# Changing an antibody Fv against a bacterial endonuclease

Target, a bacterial endonuclease: MFTVYAIKSIKNNYVYVGLTKNLENRLARHNSGREKTTKPHRPFRLIRTENFKTWQEARNREKQLKSGYGKEFLKTLI

Starting Fv, numbered sequentially along each chain: VH: EVQLVESGGGLVKPGGSLRLSCAASGFNFSYKNMHWVRQTPEKRLEWVATINDNGNNKYFPDSVKGRFTISRDNAKNSLYLQMNSLRAEDTAVYYCARGMPASYVSYFSGMDVWGQGTTVTVSS VL: DIVMTQTPLSLSVTPGQPASISCKSSQRLPPRAGLIYLNWYLQKPGQSPQLLIYYAEYRQSGVPDRFSGSGSGTDFTLKISRVEAEDVGVYYCMQFLSGPLTFGGGTKVEIK

Backbone model:
């Protein structure tokens, strides 16, 4: 099972979209500062998860959520 | 500006019922978990109820389970607490509180905004 | 249920001096997804509680940097580096790792 997730910084307006097979471990890496790109924006809350059976479906959805229209959708969840 | 305004408190006899309301404004109410928390005359804070954003999941401590019901009307930005079979120990100031964003791990959130409270007194 | 025990029950502080409040949980509050599920609240006289510190260590927006939270396991601490008159009130810790949500008994801070 592949999970596409979106996290938002609690302290600022930064949103990050990722893809993982182990959501809890990946969130812990973001919040502990072990993810270089997201480290300056800690801490994070989870705003969206979507699960897929295949890598391809998950990858396509991740790309969609990283796009301008996907970002507008994610703003509605904040 | 985020606001939560409780109403419906009052004096009620043991065994009676009371319905509290909370009017929310200044944020997207339909995306937030909501809580009721009460403060006893001794100033202890006690969690009373939680409802998730769409209203499908409701949680209560054993002290009120079966007697209290939580509900919400997202079209009216309103939260409700129905209190039945009231007891003297239910005497408190009742606050509605907005949940922090729900975490992945817990179906409970902390509270980030509190209302001003409404007083419920259960006495003969 | 996870019992939250605060010490001291009250403290009287000279303005400009530090204050430290302890909160102990009856069970460990391990990090989940890198976060410790413990908040601190301040209730000023005549007001409702307000969020001060979330996830044990992060200041809520608008909270001065003289407030800091720390701790892990069962032991958590709120510190005020220099107490000011507006810091008077009752401080509560709350765990939200597991239901029921539980608060500490409160610590009253006053100026002497």
């Amino acid at each position: 099972m592949f999970t596409v997730y979106a996290i938002k910084s609690i302290k600022n307006n930064y949103v990050y979209v990722g893809l993982t097979k182990n959501l809890e471990n990946r969130l812990a890496r973001h919040n502990s500062g072990r993810e270089k790109t997201t480290k300056p924006h800690r801490p994070f809350r989870l705003i969206r998860t979507e699960n897929f059976k295949t890598w391809q479906e998950a990858r396509n959805r991740e790309k969609q959520l990283k796009s301008g229209y996907g970002k507008e959708f994610l703003k509605t969840l904040i | 500006e985020v606001q939560l305004v409780e109403s419906g408190g009052g004096l009620v006899k043991p065994g009676g019922s009371l319905r509290l309301s909370c009017a929310a404004s200044g944020f997207n109410f339909s995306y937030k978990n909501m809580h009721w928390v009460r403060q006893t005359p001794e100033k202890r804070l006690e969690w009373v109820a939680t409802i998730n954003d769409n209203g499908n999941n409701k949680y209560f401590p054993d002290s009120v389970k079966g007697r209290f019901t939580i509900s919400r009307d997202n079209a009216k930005n309103s939260l409700y607490l129905q209190m039945n079979s009231l007891r003297a120990e239910d005497t408190a100031v009742y606050y509605c509180a907005r949940g922090m964003p729900a975490s992945y791990v817990s179906y409970f959130s902390g509270m980030d905004v509190w209302g001003q409270g409404t007083t419920v007194t259960v006495s003969s | 249920d996870i019992v939250m025990t605060q010490t001291p029950l009250s403290l009287s502080v000279t303005p400009g001096q530090p204050a430290s409040i302890s909160c102990k949980s009856s069970q460990r509050l391990p990090p989940r997804a890198g976060l410790i599920y413990l908040n601190w609240y301040l209730q000023k006289p005549g007001q409702s509680p307000q969020l001060l510190i979330y996830y044990a260590e992060y200041r809520q927006s608008g909270v001065p940097d003289r407030f800091s939270g720390s701790g892990s396991g069962t032991d958590f601490t709120l510190k005020i580096s220099r107490v000011e008159a507006e810091d008077v009130g009752v401080y509560y810790c709350m765990q939200f790792l597991s239901g029921p949500l539980t608060f500490g008994g409160g610590t009253k801070v006053e100026i002497k």

Every structure and binding outcome described here was predicted by a computational model, and none was measured.

1. The starting Fv served as the reference for VL Tyr55→Ile + VL Tyr58→Leu. These CDR-L2 tyrosines lay against target Ile10 and Pro43, respectively. The design scored below the reference and was set aside. Its binding pose was uncertain, but smaller aliphatic side chains may have covered this patch less well than the rings.

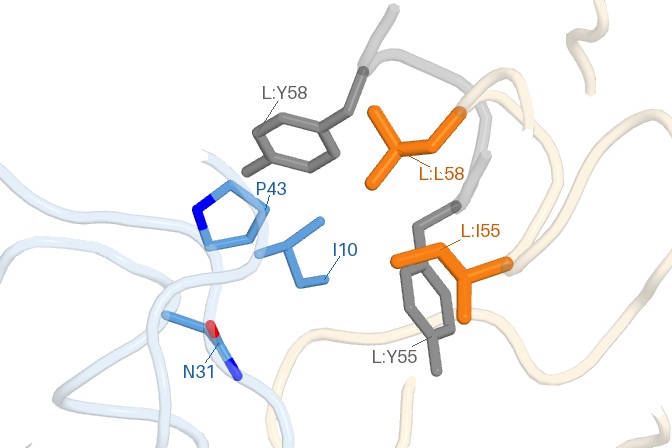
VL Tyr55→Ile + VL Tyr58→Leu near target Ile10, Asn31 and Pro43, with old side chains gray, new ones orange and target residues blue. Throughout, dashed lines are the polar contacts of just the one model drawn; the description keeps to bonds found in a majority of the models.

2. VH Ala102→Val + VL Leu35→Ile altered a CDR-H3 alanine that grazed target Leu46 and a CDR-L1 leucine that rested on target Asn31. The pair was expected to hurt binding. No reliable pose emerged. Both new side chains branch close to the backbone, which the loops may have accommodated poorly.

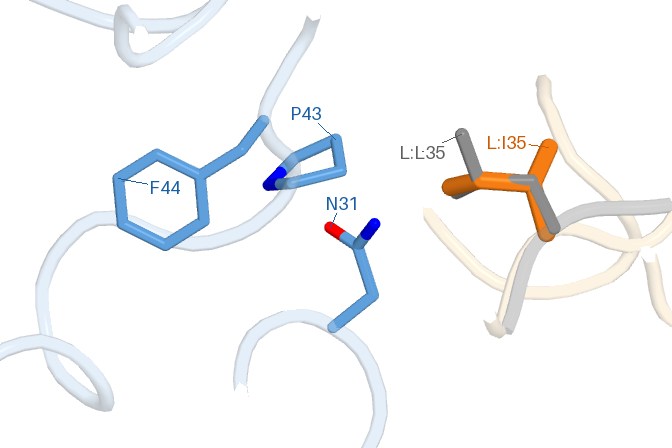
VL Leu35→Ile beside target Asn31, Pro43 and Phe44.

3. VH Val105→Asn + VL Arg32→His centered on target Glu24, which the valine brushed and the arginine held in a salt bridge. This design scored far below the reference. Its contacts were unresolved, but histidine, shorter and mostly neutral, would be unlikely to preserve that charge pairing.

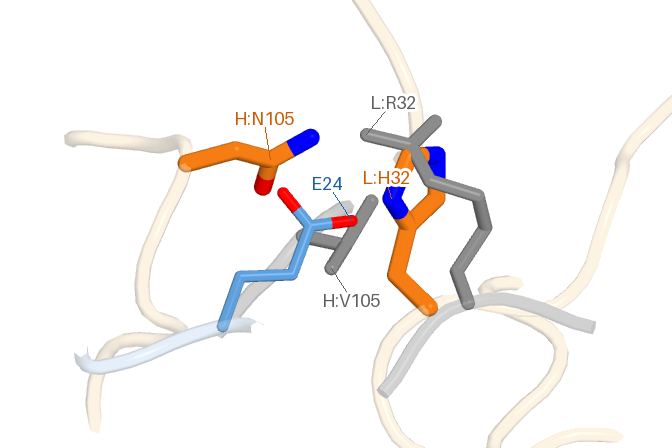
VH Val105→Asn + VL Arg32→His around target Glu24.

4. VL Leu35→Arg changed only the leucine lying against target Asn31. It was expected to reduce affinity sharply. The Fv could not be placed with confidence, though a long, charged side chain may have suited this spot less well than a compact, nonpolar one.

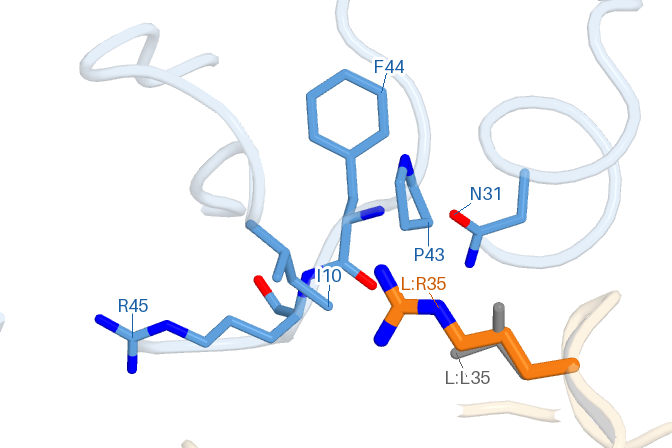
VL Leu35→Arg, laid onto the earlier pose, near target Asn31, Phe44 and Arg45.

5. In VL Gly34→Lys + VL Tyr58→Phe, the glycine had lightly touched target Ala28 and Asn31, and the tyrosine had covered target Pro43. The result scored well below the reference, without a dependable pose. Added bulk and charge in CDR-L1, loss of the tyrosine hydroxyl, or both could have caused the large drop.

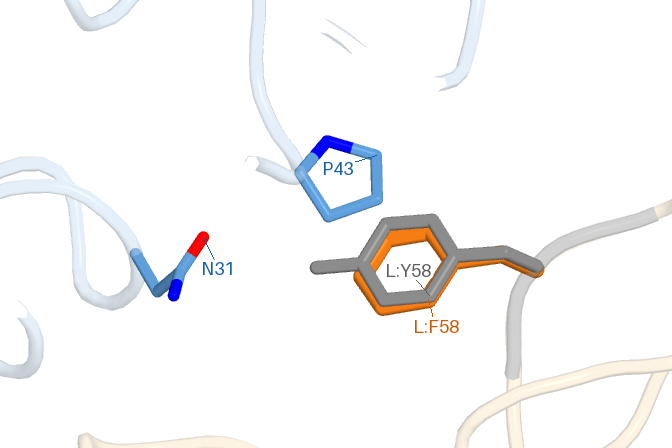
VL Tyr58→Phe, laid onto the earlier pose, with target Asn31 and Pro43.

6. VL Tyr54→Leu + VL Tyr58→Val replaced a framework ring against target Ile10 and the CDR-L2 ring against target Pro43. Together they were expected to reduce affinity. The new arrangement was unclear, but as in design 1, giving up broad aromatic surfaces may have cost packing.

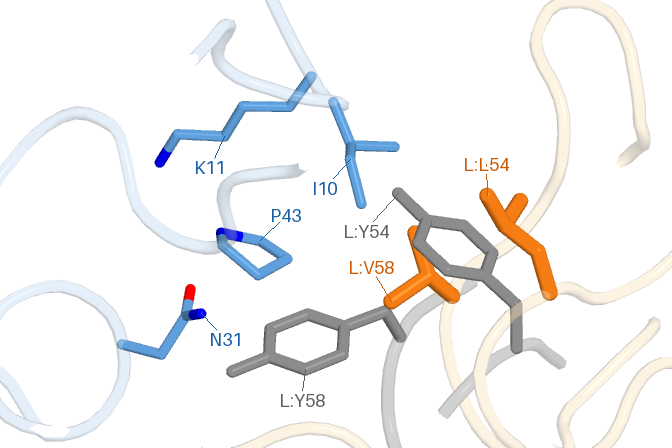
VL Tyr54→Leu + VL Tyr58→Val near target Ile10, Lys11 and Pro43.

7. VL Gly34→Lys + VL Tyr58→Glu revisited the glycine beside target Ala28 and Asn31 and the tyrosine on target Pro43. The combination was expected to hurt binding greatly, and gave no trustworthy pose. Sharing lysine with design 5 made that residue a suspect, although it was never tested alone.

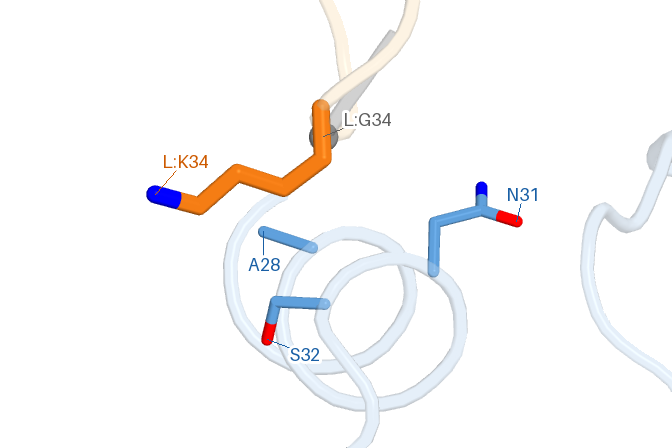
VL Gly34→Lys beside target Ala28, Asn31 and Ser32.

8. VL Tyr58→Gln isolated the position contacting target Pro43. It scored below the reference. Glutamine's contacts could not be established. Aromatic rings often stack well against proline, so losing the ring was a plausible cost.

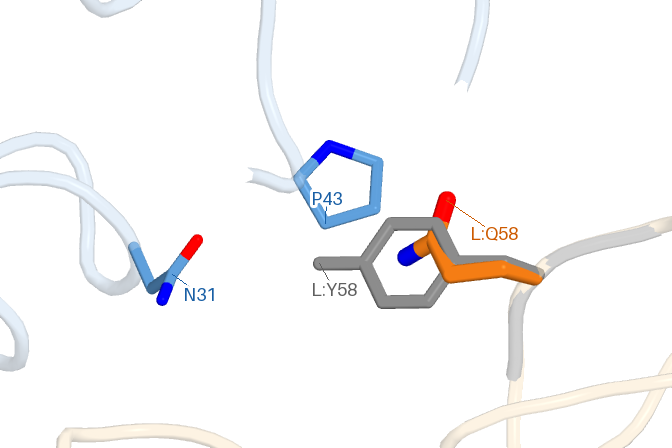
VL Tyr58→Gln, laid onto the earlier pose, near target Asn31 and Pro43.

9. With VL Gly34→Asn + VL Tyr58→Phe, the contacts at stake were again target Ala28 and Asn31 for the glycine and target Pro43 for the tyrosine. The changes were expected to hurt, and the pose remained uncertain. The loss was milder than in design 5, which also carried phenylalanine, suggesting that asparagine was less disruptive than lysine.

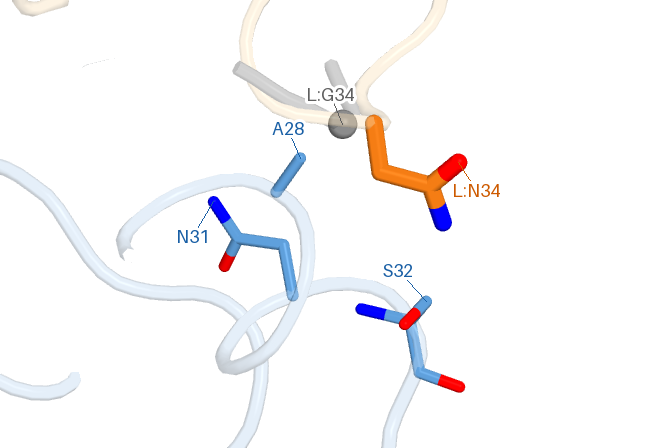
VL Gly34→Asn with target Ala28, Asn31 and Ser32.

10. VL Arg32→Gln + VL Gly34→Thr replaced the salt-bridge partner of target Glu24 and the glycine skimming target Ala28 and Asn31. A large reduction in affinity was expected. No firm pose was available, but glutamine lacks the positive charge, and threonine may have restricted the loop's shape.

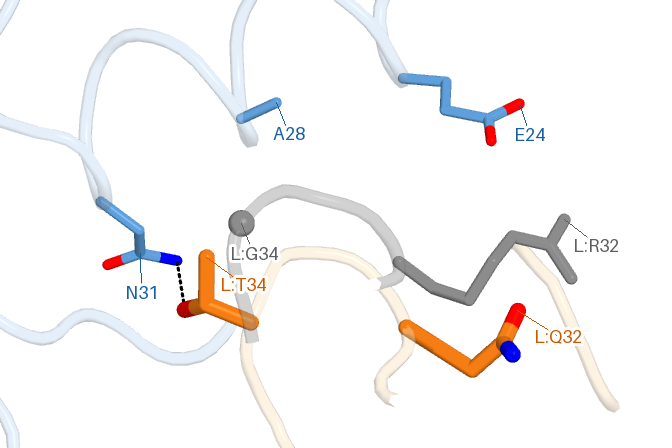
VL Arg32→Gln + VL Gly34→Thr near target Glu24, Ala28 and Asn31.

11. VH Tyr104→Phe + VL Tyr58→Glu changed a CDR-H3 ring nestled among target Leu23, Glu24, Leu27 and Leu46, along with the ring on target Pro43. The design scored below the reference. Its geometry was unresolved, and the effect of removing the VH hydroxyl could not be separated from that of the VL change.

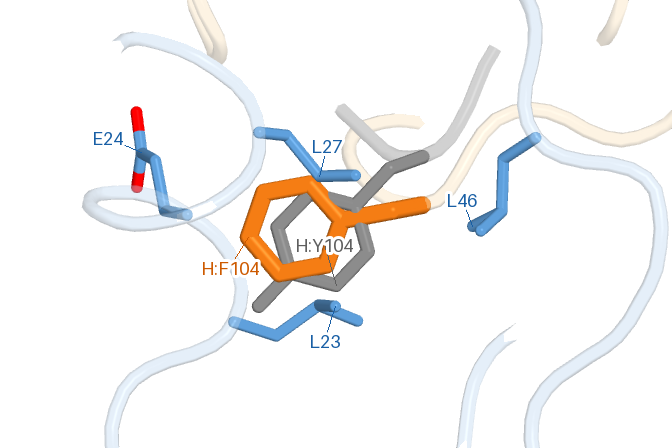
VH Tyr104→Phe among target Leu23, Glu24, Leu27 and Leu46.

12. VL Ala33→Tyr + VL Gly34→Leu enlarged neighboring residues. The alanine had contacted target Leu27 and hydrogen-bonded through its backbone to target Asn31, while the glycine had grazed target Ala28 and Asn31. This was expected to hurt considerably. The model found no convincing placement, perhaps because the loop ran too close to the target helix to accept such bulk.

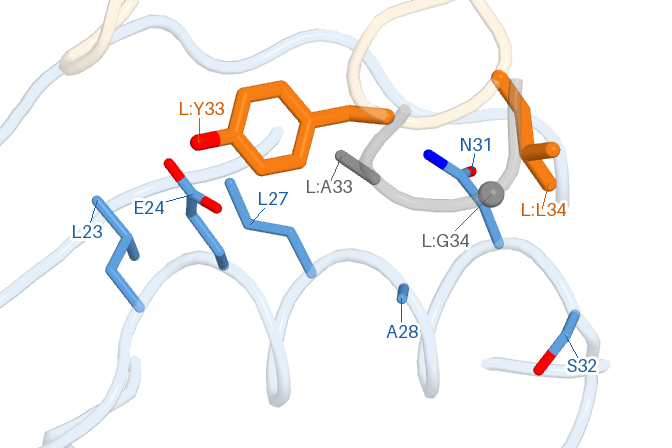
VL Ala33→Tyr + VL Gly34→Leu beside target Leu27, Ala28 and Asn31.

13. VH Ala102→Gly removed a methyl group from a residue in marginal contact with target Leu46. The design scored above the starting Fv and became the reference. Glycine lightly touched target Leu46 and Ile47, and elsewhere VH Asn28 gained a hydrogen bond to target Thr76. A smaller, more flexible residue may have let the Fv settle differently.

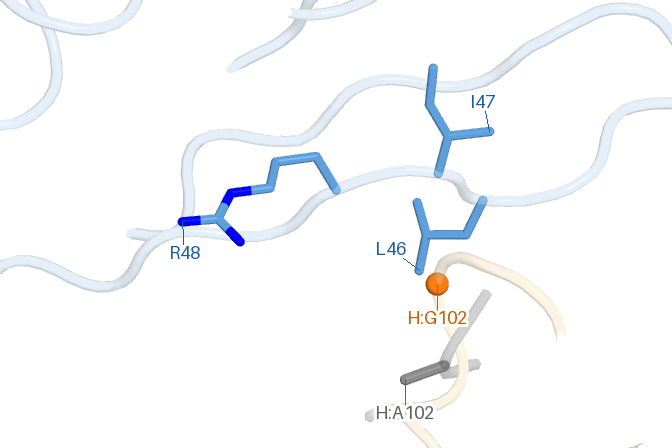
VH Ala102→Gly near target Leu46, Ile47 and Arg48, with the old binder laid onto the new pose.

14. VH Asn28→Leu + VH Tyr104→Leu replaced the asparagine bonded to target Thr76 and the tyrosine, which now lay against target Leu23, Leu46, Arg48 and Thr49. The pair was expected to enhance affinity greatly and joined VH Gly102 in the reference. VH Leu28 met target Phe73, VH Leu104 fitted against target Leu23, Glu24 and Leu46, and VL Ala33 gained packing with target Ala28. Better nonpolar fit probably outweighed the lost hydrogen bond, though neither leucine could be credited alone.

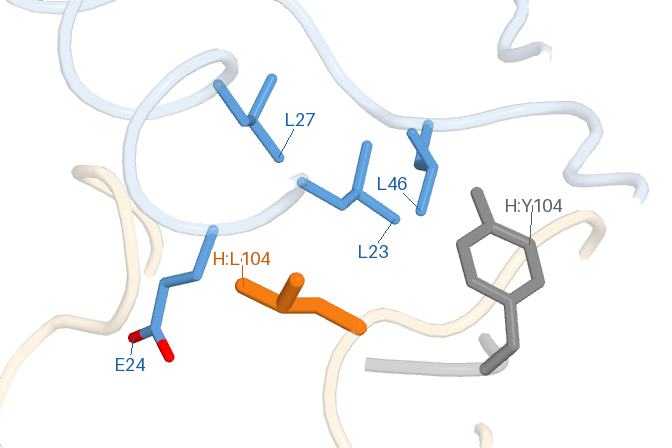
VH Tyr104→Leu among target Leu23, Glu24, Leu27 and Leu46, with the old binder laid onto the new pose.

15. VL Tyr54→Glu changed a framework residue that by now only brushed target Ile10 and Arg45. It scored far below the reference and was dropped. Glutamate formed a salt bridge with target Arg45, but VL Ala33 lost its packing with target Ala28. The new charge pair may not have repaid the cost of taking glutamate out of water and disturbing CDR-L1.

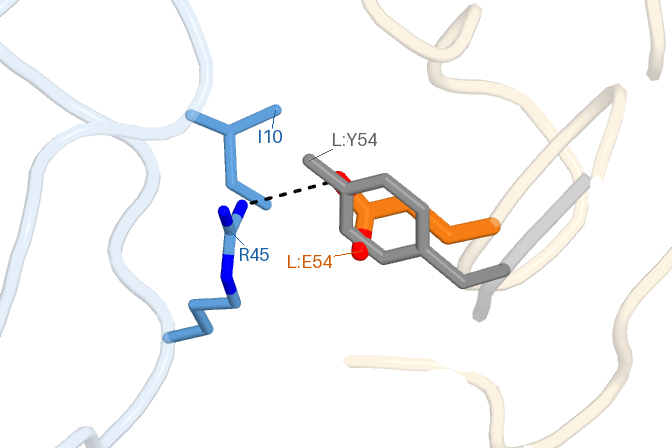
VL Tyr54→Glu with target Ile10 and Arg45.

16. VH Ser103→Leu replaced a serine that just reached target Leu46. The change was expected to reduce affinity substantially. The leucine contacted target Leu23, Glu24, Leu27 and Leu46, VH Pro101 gained packing with target Leu46, and the backbone of VH Tyr31 hydrogen-bonded to target Arg48. However, VH Leu104 lost target Leu23. The adjacent leucines may have competed for one patch, though the contacts did not explain so large a loss.

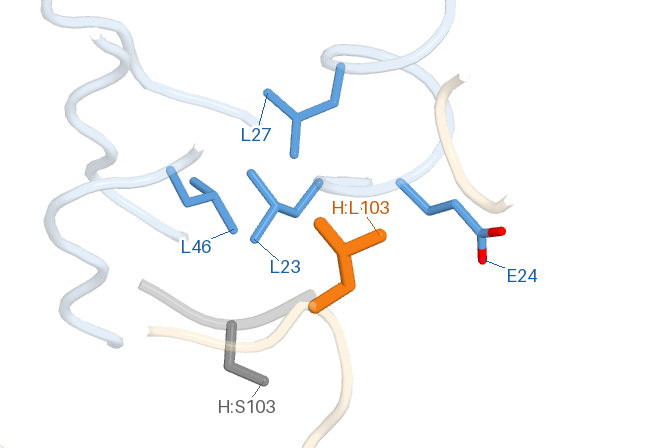
VH Ser103→Leu near target Leu23, Glu24, Leu27 and Leu46, with the old binder laid onto the new pose.

17. VH Tyr31→Glu + VH Pro101→Val exchanged a tyrosine spanning target Arg48, Phe73 and Leu77 and a proline against target Ile47. The design scored far below the reference, with no reliable pose. A carboxylate may have been a poor match for the two nonpolar residues, and removing proline may have loosened CDR-H3.

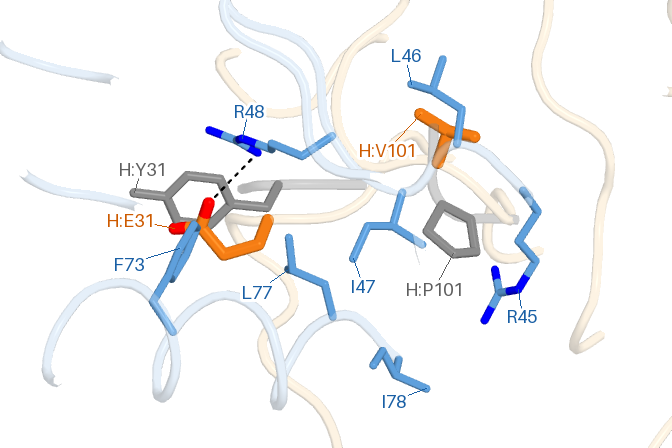
VH Tyr31→Glu + VH Pro101→Val near target Ile47, Arg48, Phe73 and Leu77.

18. VL Leu35→Tyr replaced a leucine that now leaned on target Arg45. It was expected to hurt binding markedly. Tyrosine packed against target Asn31 and Phe44, hydrogen-bonding to the former and to the latter's backbone. The backbone of VH Tyr31 also bonded to target Arg48, but VL Ala33 lost its packing with target Ala28, as in design 15. The larger ring may have unsettled the fit of CDR-L1 despite the added bonds.

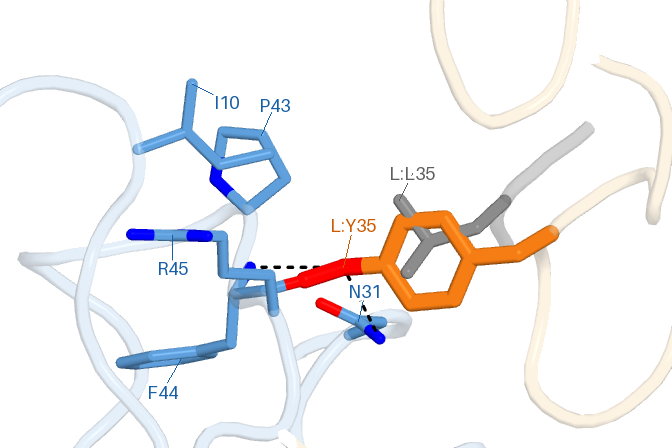
VL Leu35→Tyr beside target Asn31, Phe44 and Arg45.

The best overall was design 14, which carried VH Asn28→Leu + VH Ala102→Gly + VH Tyr104→Leu. It scored far above the starting Fv, and its interface was predicted with confidence.

Final Fv: VH: EVQLVESGGGLVKPGGSLRLSCAASGFLFSYKNMHWVRQTPEKRLEWVATINDNGNNKYFPDSVKGRFTISRDNAKNSLYLQMNSLRAEDTAVYYCARGMPGSLVSYFSGMDVWGQGTTVTVSS VL: DIVMTQTPLSLSVTPGQPASISCKSSQRLPPRAGLIYLNWYLQKPGQSPQLLIYYAEYRQSGVPDRFSGSGSGTDFTLKISRVEAEDVGVYYCMQFLSGPLTFGGGTKVEIK

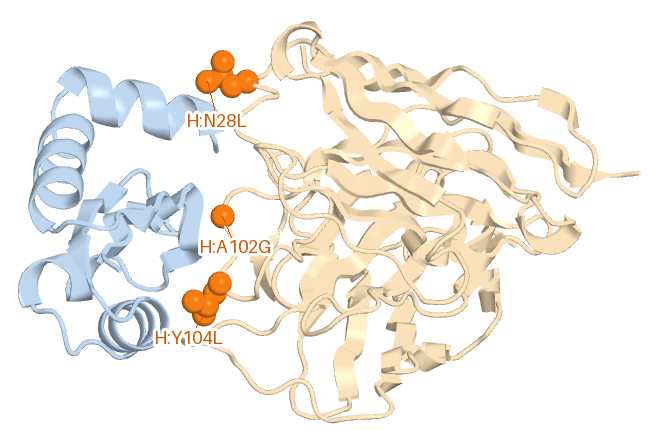
The final complex, with the target pale blue, the binder pale orange and side chains that differ from the start as orange spheres.

In VH, the predictions favored nonpolar packing: Leu28 and Tyr31 against target Phe73, with Tyr31 also reaching target Arg48 and Leu77, Pro101 against target Ile47, and Leu104 against target Leu23 and Leu46. They preferred small residues at VH positions 102 and 103. Polar support came from two untested positions, VH Lys32, hydrogen-bonded to the backbone of target Leu77, and VH Asp53, paired with target Arg48.

In VL, they favored the original residues: positive Arg32 for target Glu24, small Ala33 and Gly34 beside the target helix, Leu35 against target Arg45, and aromatic Tyr54 and Tyr58 near target Ile10 and Pro43. Several of these preferences rested only on paired changes. The predictions argued against enlarging CDR-L1 residues, removing its arginine or replacing the VL tyrosines. They also disfavored adding a salt bridge, hydrogen bond or hydrophobic contact where it came at the expense of existing packing.